# Editing a minibinder against FabG

How can one small protein complement a surface that mixes exposed strand backbone, nonpolar helix faces and charged side chains? Backbone needs hydrogen-bond partners, nonpolar groups need cover from water, and charges are costly to bury unpaired. This site on 3-oxoacyl-(acyl-carrier-protein) reductase, FabG, presents all three.

Target sequence: MIRLAAERMSAGAPNAEGERGVIVSTASIAAYDGQIGQAAYAASKGGIVGMTLPIARELARSGIRVVTIAPGIFETPMMAALPKEAQESLGKMVPFPPRLGRPAEFASLVAEIVRNPMLNGEVIRLDGAIRMAPK

Starting binder, 76 residues: QNIEEVLASIFSDADGNPVFPFGLSPSDFEIDRDGDLVAATARLKKDTNLVVLADEDTDTLVIFVQRDATGPFRLN

Predicted structure:
Amino acid sequence: MIRLAAERMSAGAPNAEGERGVIVSTASIAAYDGQIGQAAYAASKGGIVGMTLPIARELARSGIRVVTIAPGIFETPMMAALPKEAQESLGKMVPFPPRLGRPAEFASLVAEIVRNPMLNGEVIRLDGAIRMAPK
Amino acid sequence: QNIEEVLASIFSDADGNPVFPFGLSPSDFEIDRDGDLVAATARLKKDTNLVVLADEDTDTLVIFVQRDATGPFRLN
Repeated sequence: MIRLAAERMSAGAPNAEGERGVIVSTASIAAYDGQIGQAAYAASKGGIVGMTLPIARELARSGIRVVTIAPGIFETPMMAALPKEAQESLGKMVPFPPRLGRPAEFASLVAEIVRNPMLNGEVIRLDGAIRMAPK
Repeated sequence: QNIEEVLASIFSDADGNPVFPFGLSPSDFEIDRDGDLVAATARLKKDTNLVVLADEDTDTLVIFVQRDATGPFRLN
């Protein structure tokens, strides 16, 4: 997907600062704190983390920035399907704020990445400082 | 296809309400699909689009801003 996005963005004219656009990829905190049973998932997300900086460097001549977000545990429709007690228990594992991340907080970081051209080649954990237990 | 369902795993709160960057709503998005790939395009401002690419196989999203855009993103 990143290659497809970069090819299409390269066809456009840059802005006054030389920027053609920005690519925001999603990883997961599982790339860092993978749990038992997550080896393939953690490898997949670790690959996204590992390729962020080299791709950002390759696309810099095209005026394309590349930033990755590694979300923690977020309020999603899948998470909302769990019993309330399970959701609250997961939220308590987050040091601060002791709750699930909210979609608006993810969207806010996407918007800041778009607005701030010095964000490039970085992976940002958005997770309230959680470090997932082994299980 | 329902744009809310396509974007639900990305930008939905616990009640299933979409929460998009830049004050966008589901009606701002035009969807294109090619197999397992989905592209959702919304205009941010004149000749600038926000594009969300989703790949169900990898559980991965790519969100990008395309400048000098003439229309919605097409997968083919």

All structures and binding outcomes here are computed, and none comes from an experiment. Each step edits the running best, and its edits carry forward only if they improve the prediction. FabG residues are marked as the target's, and all others belong to the binder.

## Step 1: T60D

What does a negative charge on binder strand 4 do?

Prediction: T60D is predicted to boost binding and joins the running best. T60 rests against target M1, whereas D60 forms a salt bridge with target K45. Neighboring D59 also gains that partner, along with target Y41, so charge pairing probably explains the gain.

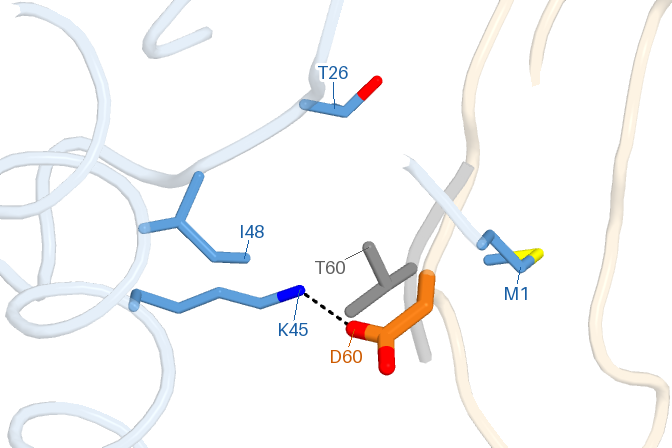
T60D with target M1, T26, K45 and I48, showing the old side chain in gray, the new in orange and target residues in blue. In every panel, a dashed line is a polar contact in that particular model; a bond that most other predictions lack is treated as absent in the text.

## Step 2: I10Y

How does tyrosine compare with isoleucine in helix 1?

Prediction: I10Y leaves predicted binding about the same, so I10 stays. Isoleucine lies against target F106, while tyrosine only grazes target P103 and F106. The larger side chain apparently finds no useful extra surface.

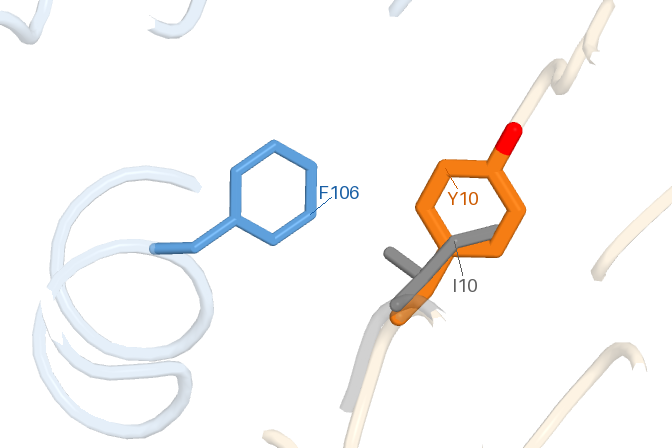
I10Y beside target F106.

## Step 3: F22W + I63V + F73Y

What if two loop aromatics grow while a strand 4 residue shrinks?

Prediction: F22W + I63V + F73Y gives a predicted loss. W22 keeps target A111 and V114 as partners. V63 retains the backbone hydrogen bond to target V24 but loses target V110, and Y73 keeps target R8 but loses target L4. Reduced nonpolar contact is a plausible cause, though no edit is isolated.

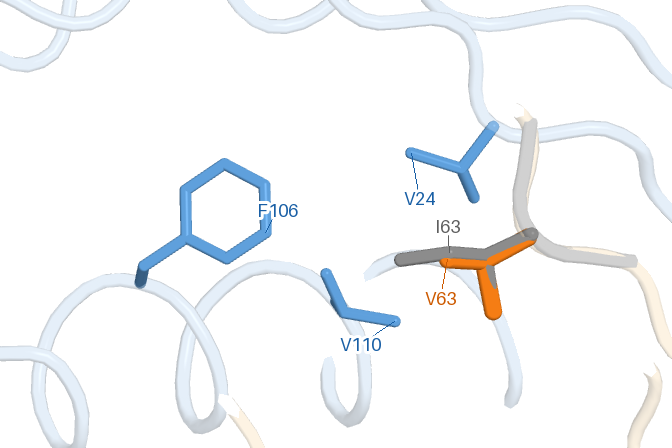
I63V with target V24, F106 and V110.

## Step 4: D59N

Does it matter whether this strand 4 residue is an acid or an amide?

Prediction: D59N is predicted to diminish binding. D59 hydrogen-bonds to target Y41 and pairs with the charge of target K45, while N59 holds no lasting contact. The two are similar in size, which points to the carboxylate as the useful feature in this design.

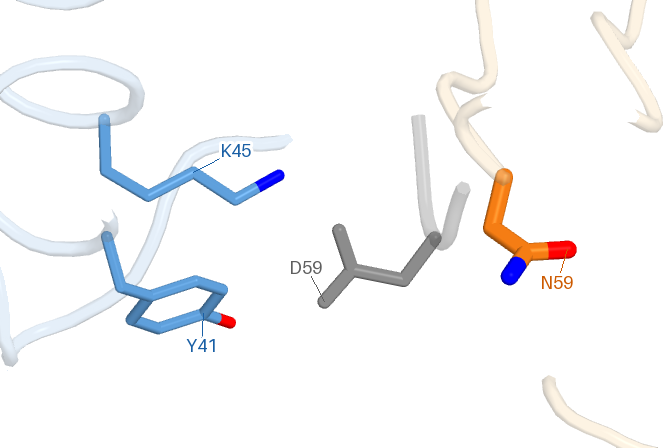
D59N with target Y41 and K45.

## Step 5: A8I + A14R + R67S

What follows from enlarging alanines in helix 1 and a loop while shortening a strand 4 arginine?

Prediction: A8I + A14R + R67S brings a large predicted loss. Beforehand, A8 has no stable contact, A14 grazes target E75, and R67 meets target R20 and forms a salt bridge with target E19. Serine cannot supply that charge, but the variant cannot be placed reliably on the target, so the cause remains open.

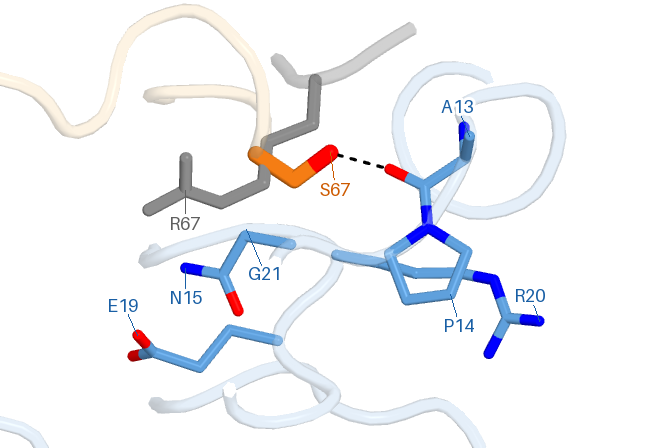
R67S with target residues including N15, E19 and R20.

## Step 6: F20P

How does a binder loop respond to proline in place of phenylalanine?

Prediction: F20P produces a large predicted gain and enters the running best. F20 has no steady partner, and P20 only brushes target A104 and A107. Elsewhere, P21 gains target S108 and S9 gains target T76, while V65 loses target V22 and D68 loses target G12. Proline restricts backbone rotation, so it may help by shaping the loop.

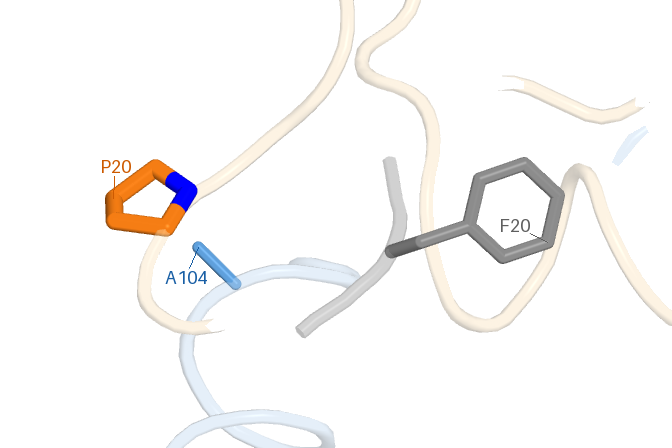
F20P near target A104, with the old binder laid onto the new pose.

## Step 7: F22V

What happens with a small branched side chain further along this loop?

Prediction: F22V is predicted to diminish binding greatly. F22 covers target A107, V110 and A111, a nonpolar helix face. Valine just reaches target A107, and P21 loses target A111. Alanines leave room for a bulky partner, and valine is probably too short to fill it.

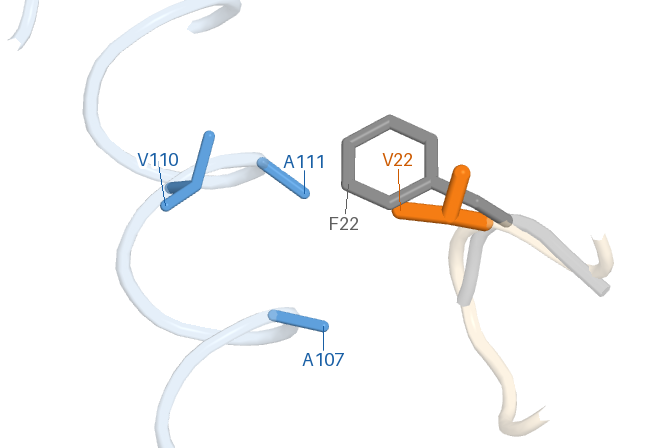
F22V with target A107, V110 and A111.

## Step 8: S9L + L53M + L61A

What comes of redistributing nonpolar bulk across helix 1 and strands 3 and 4?

Prediction: S9L + L53M + L61A causes a large predicted loss. L9 adds target P77 to its contact with target T76, and M53 extends from target M1 to target L4 and A5. A61 keeps its backbone hydrogen bonds to target T26 but no longer nestles against it. E5, D59 and V62 also lose contacts, while V65 and D68 gain some. No single edit can be blamed.

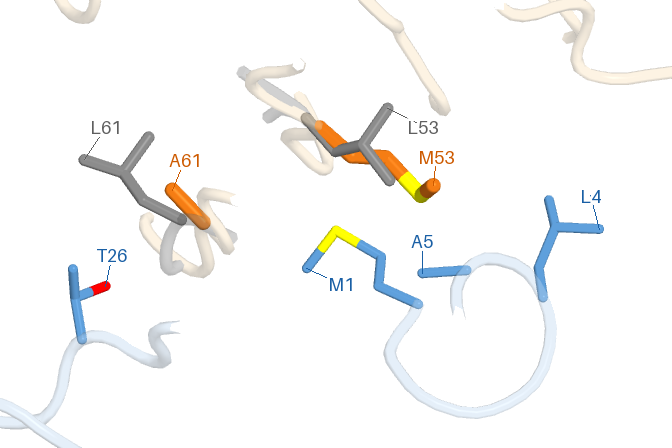
L61A and L53M with target M1, L4, A5 and T26.

## Step 9: F11Y

What does an added hydroxyl do in helix 1?

Prediction: F11Y is predicted to diminish binding sharply. Either ring only skims target P103. Elsewhere, L61 loses its packing against target T26, while V65 and D68 regain contacts. These shifts do not explain so large an effect.

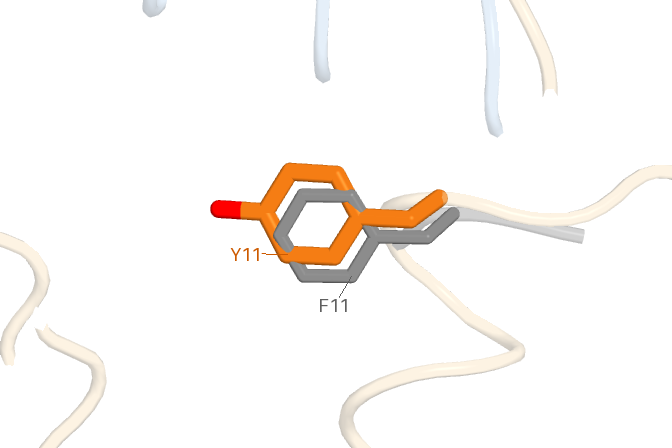
F11Y, with no target residue close enough to be drawn.

## Step 10: R67W

How does a broad aromatic compare with arginine on strand 4?

Prediction: R67W yields a predicted loss. R67 hydrogen-bonds to the backbone of target E19 and R20. Tryptophan also bonds there and spreads onto target N15, G21, V22 and V114, while L61 loses a hydrogen bond to target T26. A positive charge may suit the surroundings of acidic target E19 better than wider coverage does.

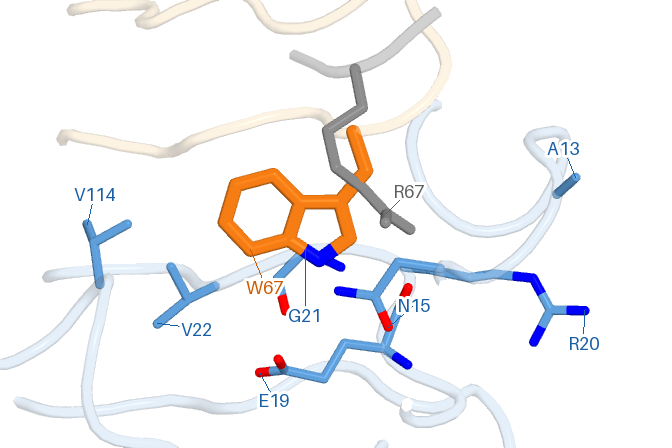
R67W with target residues including N15, E19, R20, V22 and V114.

## Step 11: F73L

What if a loop ring near the binder's C-terminus becomes aliphatic?

Prediction: F73L is predicted to diminish binding. F73 spans target L4 and R8, whereas leucine reaches only the arginine. L53 picks up target L4, but this apparently does not make up for the ring's fit along the helix.

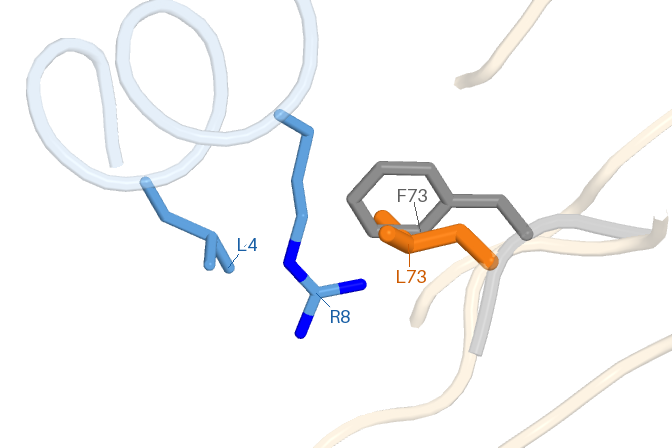
F73L with target L4 and R8.

## Step 12: N76Y

What does an aromatic do at the binder's last position?

Prediction: N76Y comes out as a predicted loss. Both residues make only glancing contact with target R8, and D68 gains a hydrogen bond to the backbone of target A13. The contacts offer no explanation.

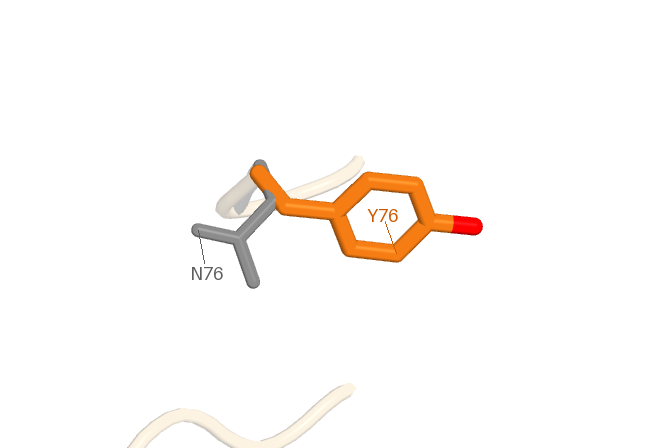
N76Y, with no target residue near enough to show.

## Step 13: A54F + F64A + D68G

What if strand 3 gains a ring while strand 4 and the following loop shed bulk?

Prediction: A54F + F64A + D68G is predicted to boost binding, and all three edits enter the running best. Positions 54 and 68 touch the target lightly before and after. F64 lies against target A5 and M9, while A64 merely grazes target M9 and V22.

V65 regains its backbone hydrogen bond to target V22, and R67 settles against target N15 and E19, although D59 loses its hold on target Y41 and K45. Strand 4 may sit more favorably, but the credit belongs to the combination.

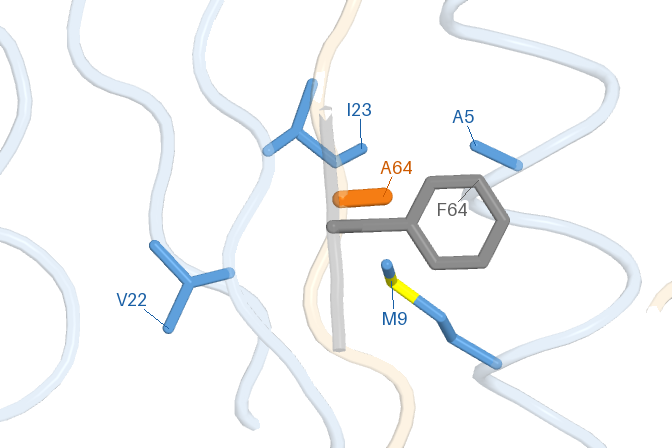
F64A with target A5, M9, V22 and I23.

## Step 14: F22M

How does a flexible nonpolar chain compare with the loop's phenyl ring?

Prediction: F22M leads to a predicted loss. Methionine keeps target V110 and A111 but gives up target A107, and P21 and E5 also lose contacts. As with valine, incomplete coverage of the helix face is a likely reason.

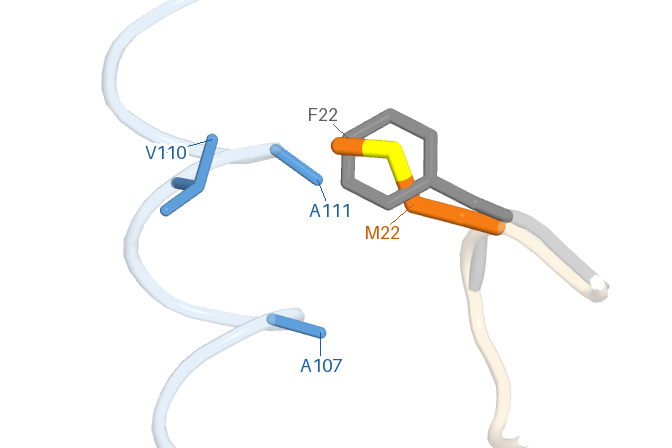
F22M with target A107, V110 and A111.

## Step 15: S9L

What does this helix 1 edit do alone?

Prediction: S9L is predicted to diminish binding. Leucine meets target T76 just as serine does, but E5 loses target P77. The added bulk may shift the binder helix. This edit could have contributed in step 8, though the background differs.

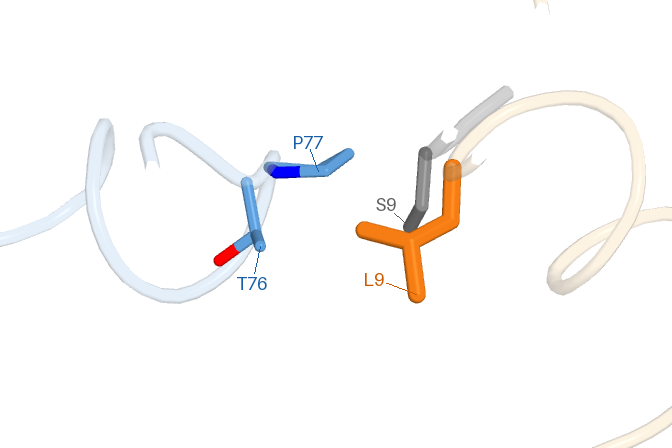
S9L with target T76 and P77.

## Step 16: L37P

How does strand 2 respond to proline?

Prediction: L37P results in a predicted loss. Both residues contact target M1. F73 loses target L4 and E5 loses target P77, while A64 and L75 gain contacts. Proline lacks the backbone NH used in sheet pairing, so it may distort the strand.

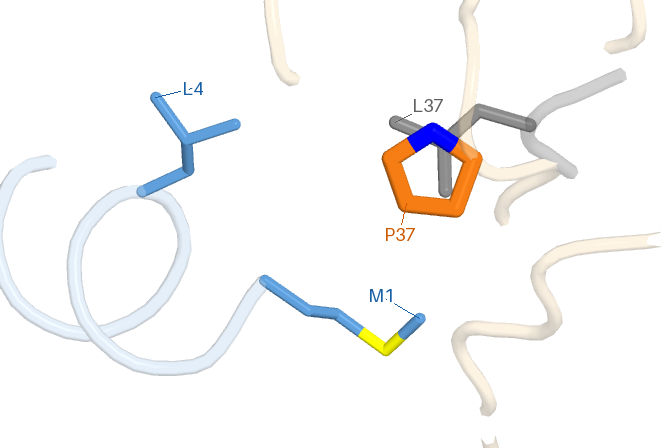
L37P with target M1 and L4.

## Step 17: L61F + V62I + R67K

What if strand 4 changes side chains but keeps its nonpolar and positive pattern?

Prediction: L61F + V62I + R67K leaves predicted binding essentially unchanged, and the running best stands. F61 still touches target T26 but loses the backbone hydrogen bonds. I62 reaches beyond target M1 to target I2 and S25. K67 preserves the salt bridge to target E19 but approaches the like charge of target R65. Gains and costs may cancel.

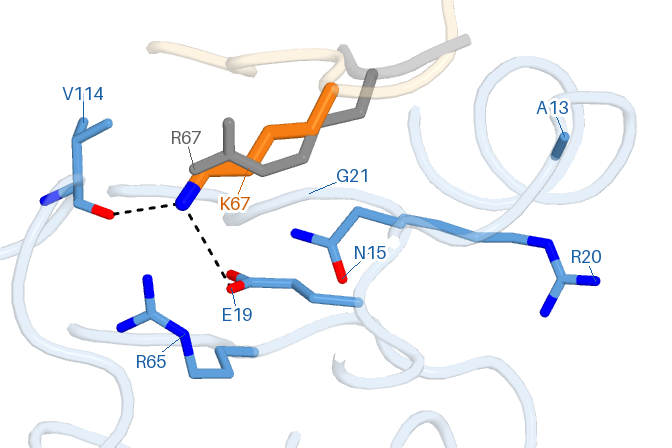
R67K with target residues including E19, R20, R65 and V114.

## Step 18: D59P + D60N + I63M

What happens when strand 4 trades away two acids and takes a methionine?

Prediction: D59P + D60N + I63M is predicted to diminish binding. Both aspartates lie at the fringe of target K45. P59 has no stable contact, and N60 rests on target M1. M63 keeps target V24 and V110 but loses target F106. Lost charge, altered packing or proline strain could each contribute.

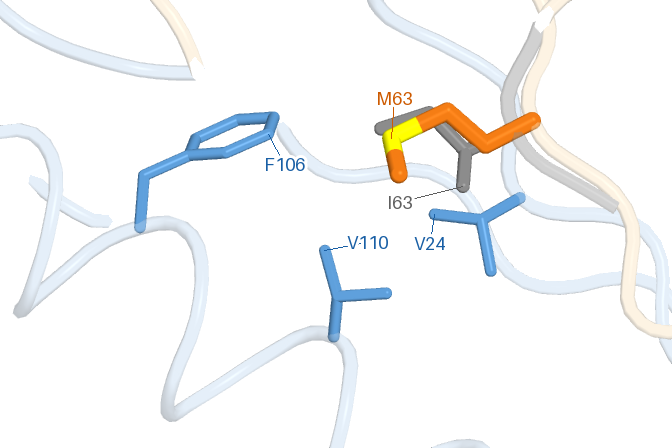
I63M with target V24, F106 and V110.

## Step 19: S9K + T48S + N76R

What do positive charges in helix 1 and the tail do alongside a smaller strand 3 residue?

Prediction: S9K + T48S + N76R gives a predicted loss. Position 9 still meets target T76, position 48 has no steady partner, and position 76 still skims target R8. E5 loses target P77, as with S9L, and R67 loses target N15. Bulk at position 9 is a possible cause, but it is not isolated here.

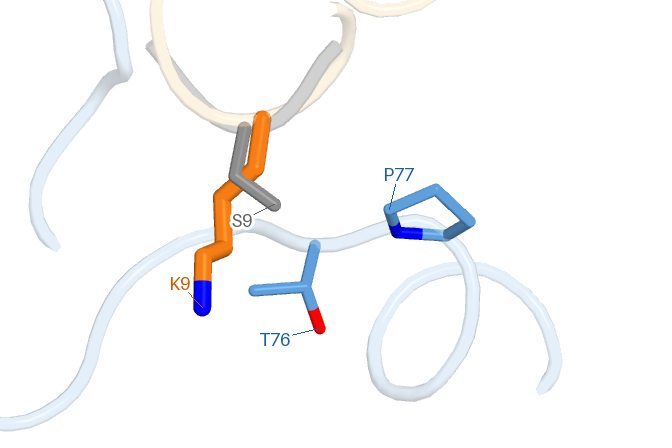
S9K with target T76 and P77.

## The resulting design

The overall best carries T60D + F20P + A54F + F64A + D68G. It shows a large predicted gain over the start, and its interface is modelled with confidence.

Final sequence: QNIEEVLASIFSDADGNPVPPFGLSPSDFEIDRDGDLVAATARLKKDTNLVVLFDEDTDDLVIAVQRGATGPFRLN

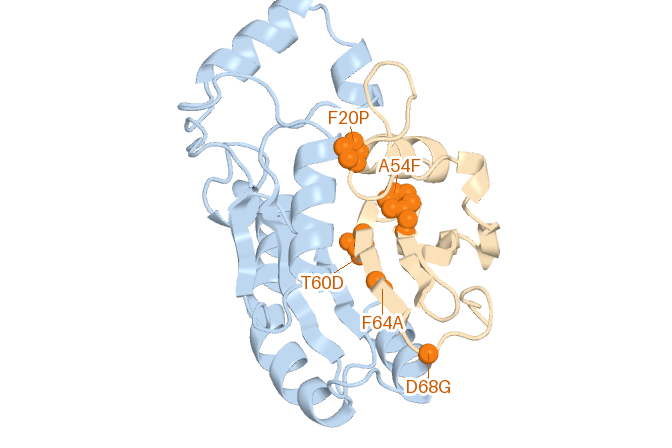
The final complex, with the target in pale blue, the binder in pale orange and side chains that differ from the start as orange spheres.

## What this target wants from a binder

The predictions favor a strand that pairs with the target's backbone, with L61, I63 and V65 bonding to target T26, V24 and V22. Nonpolar side chains surround it. I10 and I63 cover target F106, while L37, L53 and V62 gather around target M1. Phenylalanine is preferred at position 22, over target A107, V110 and A111, and at position 73, along target L4, A5 and R8.

At the edges, they favor a positive residue at 67 near target E19, acids at 59 and 60 near target K45, and proline at loop position 20. The acids' contacts are faint in the final model, so their support comes mainly from earlier steps.

The predictions discourage replacing the rings at 22 and 73 with the aliphatic chains tried, adding bulk at 9, and placing tyrosine at 11 or 76, tryptophan at 67 or proline at strand position 37. A wider contact surface alone does not ensure a predicted gain.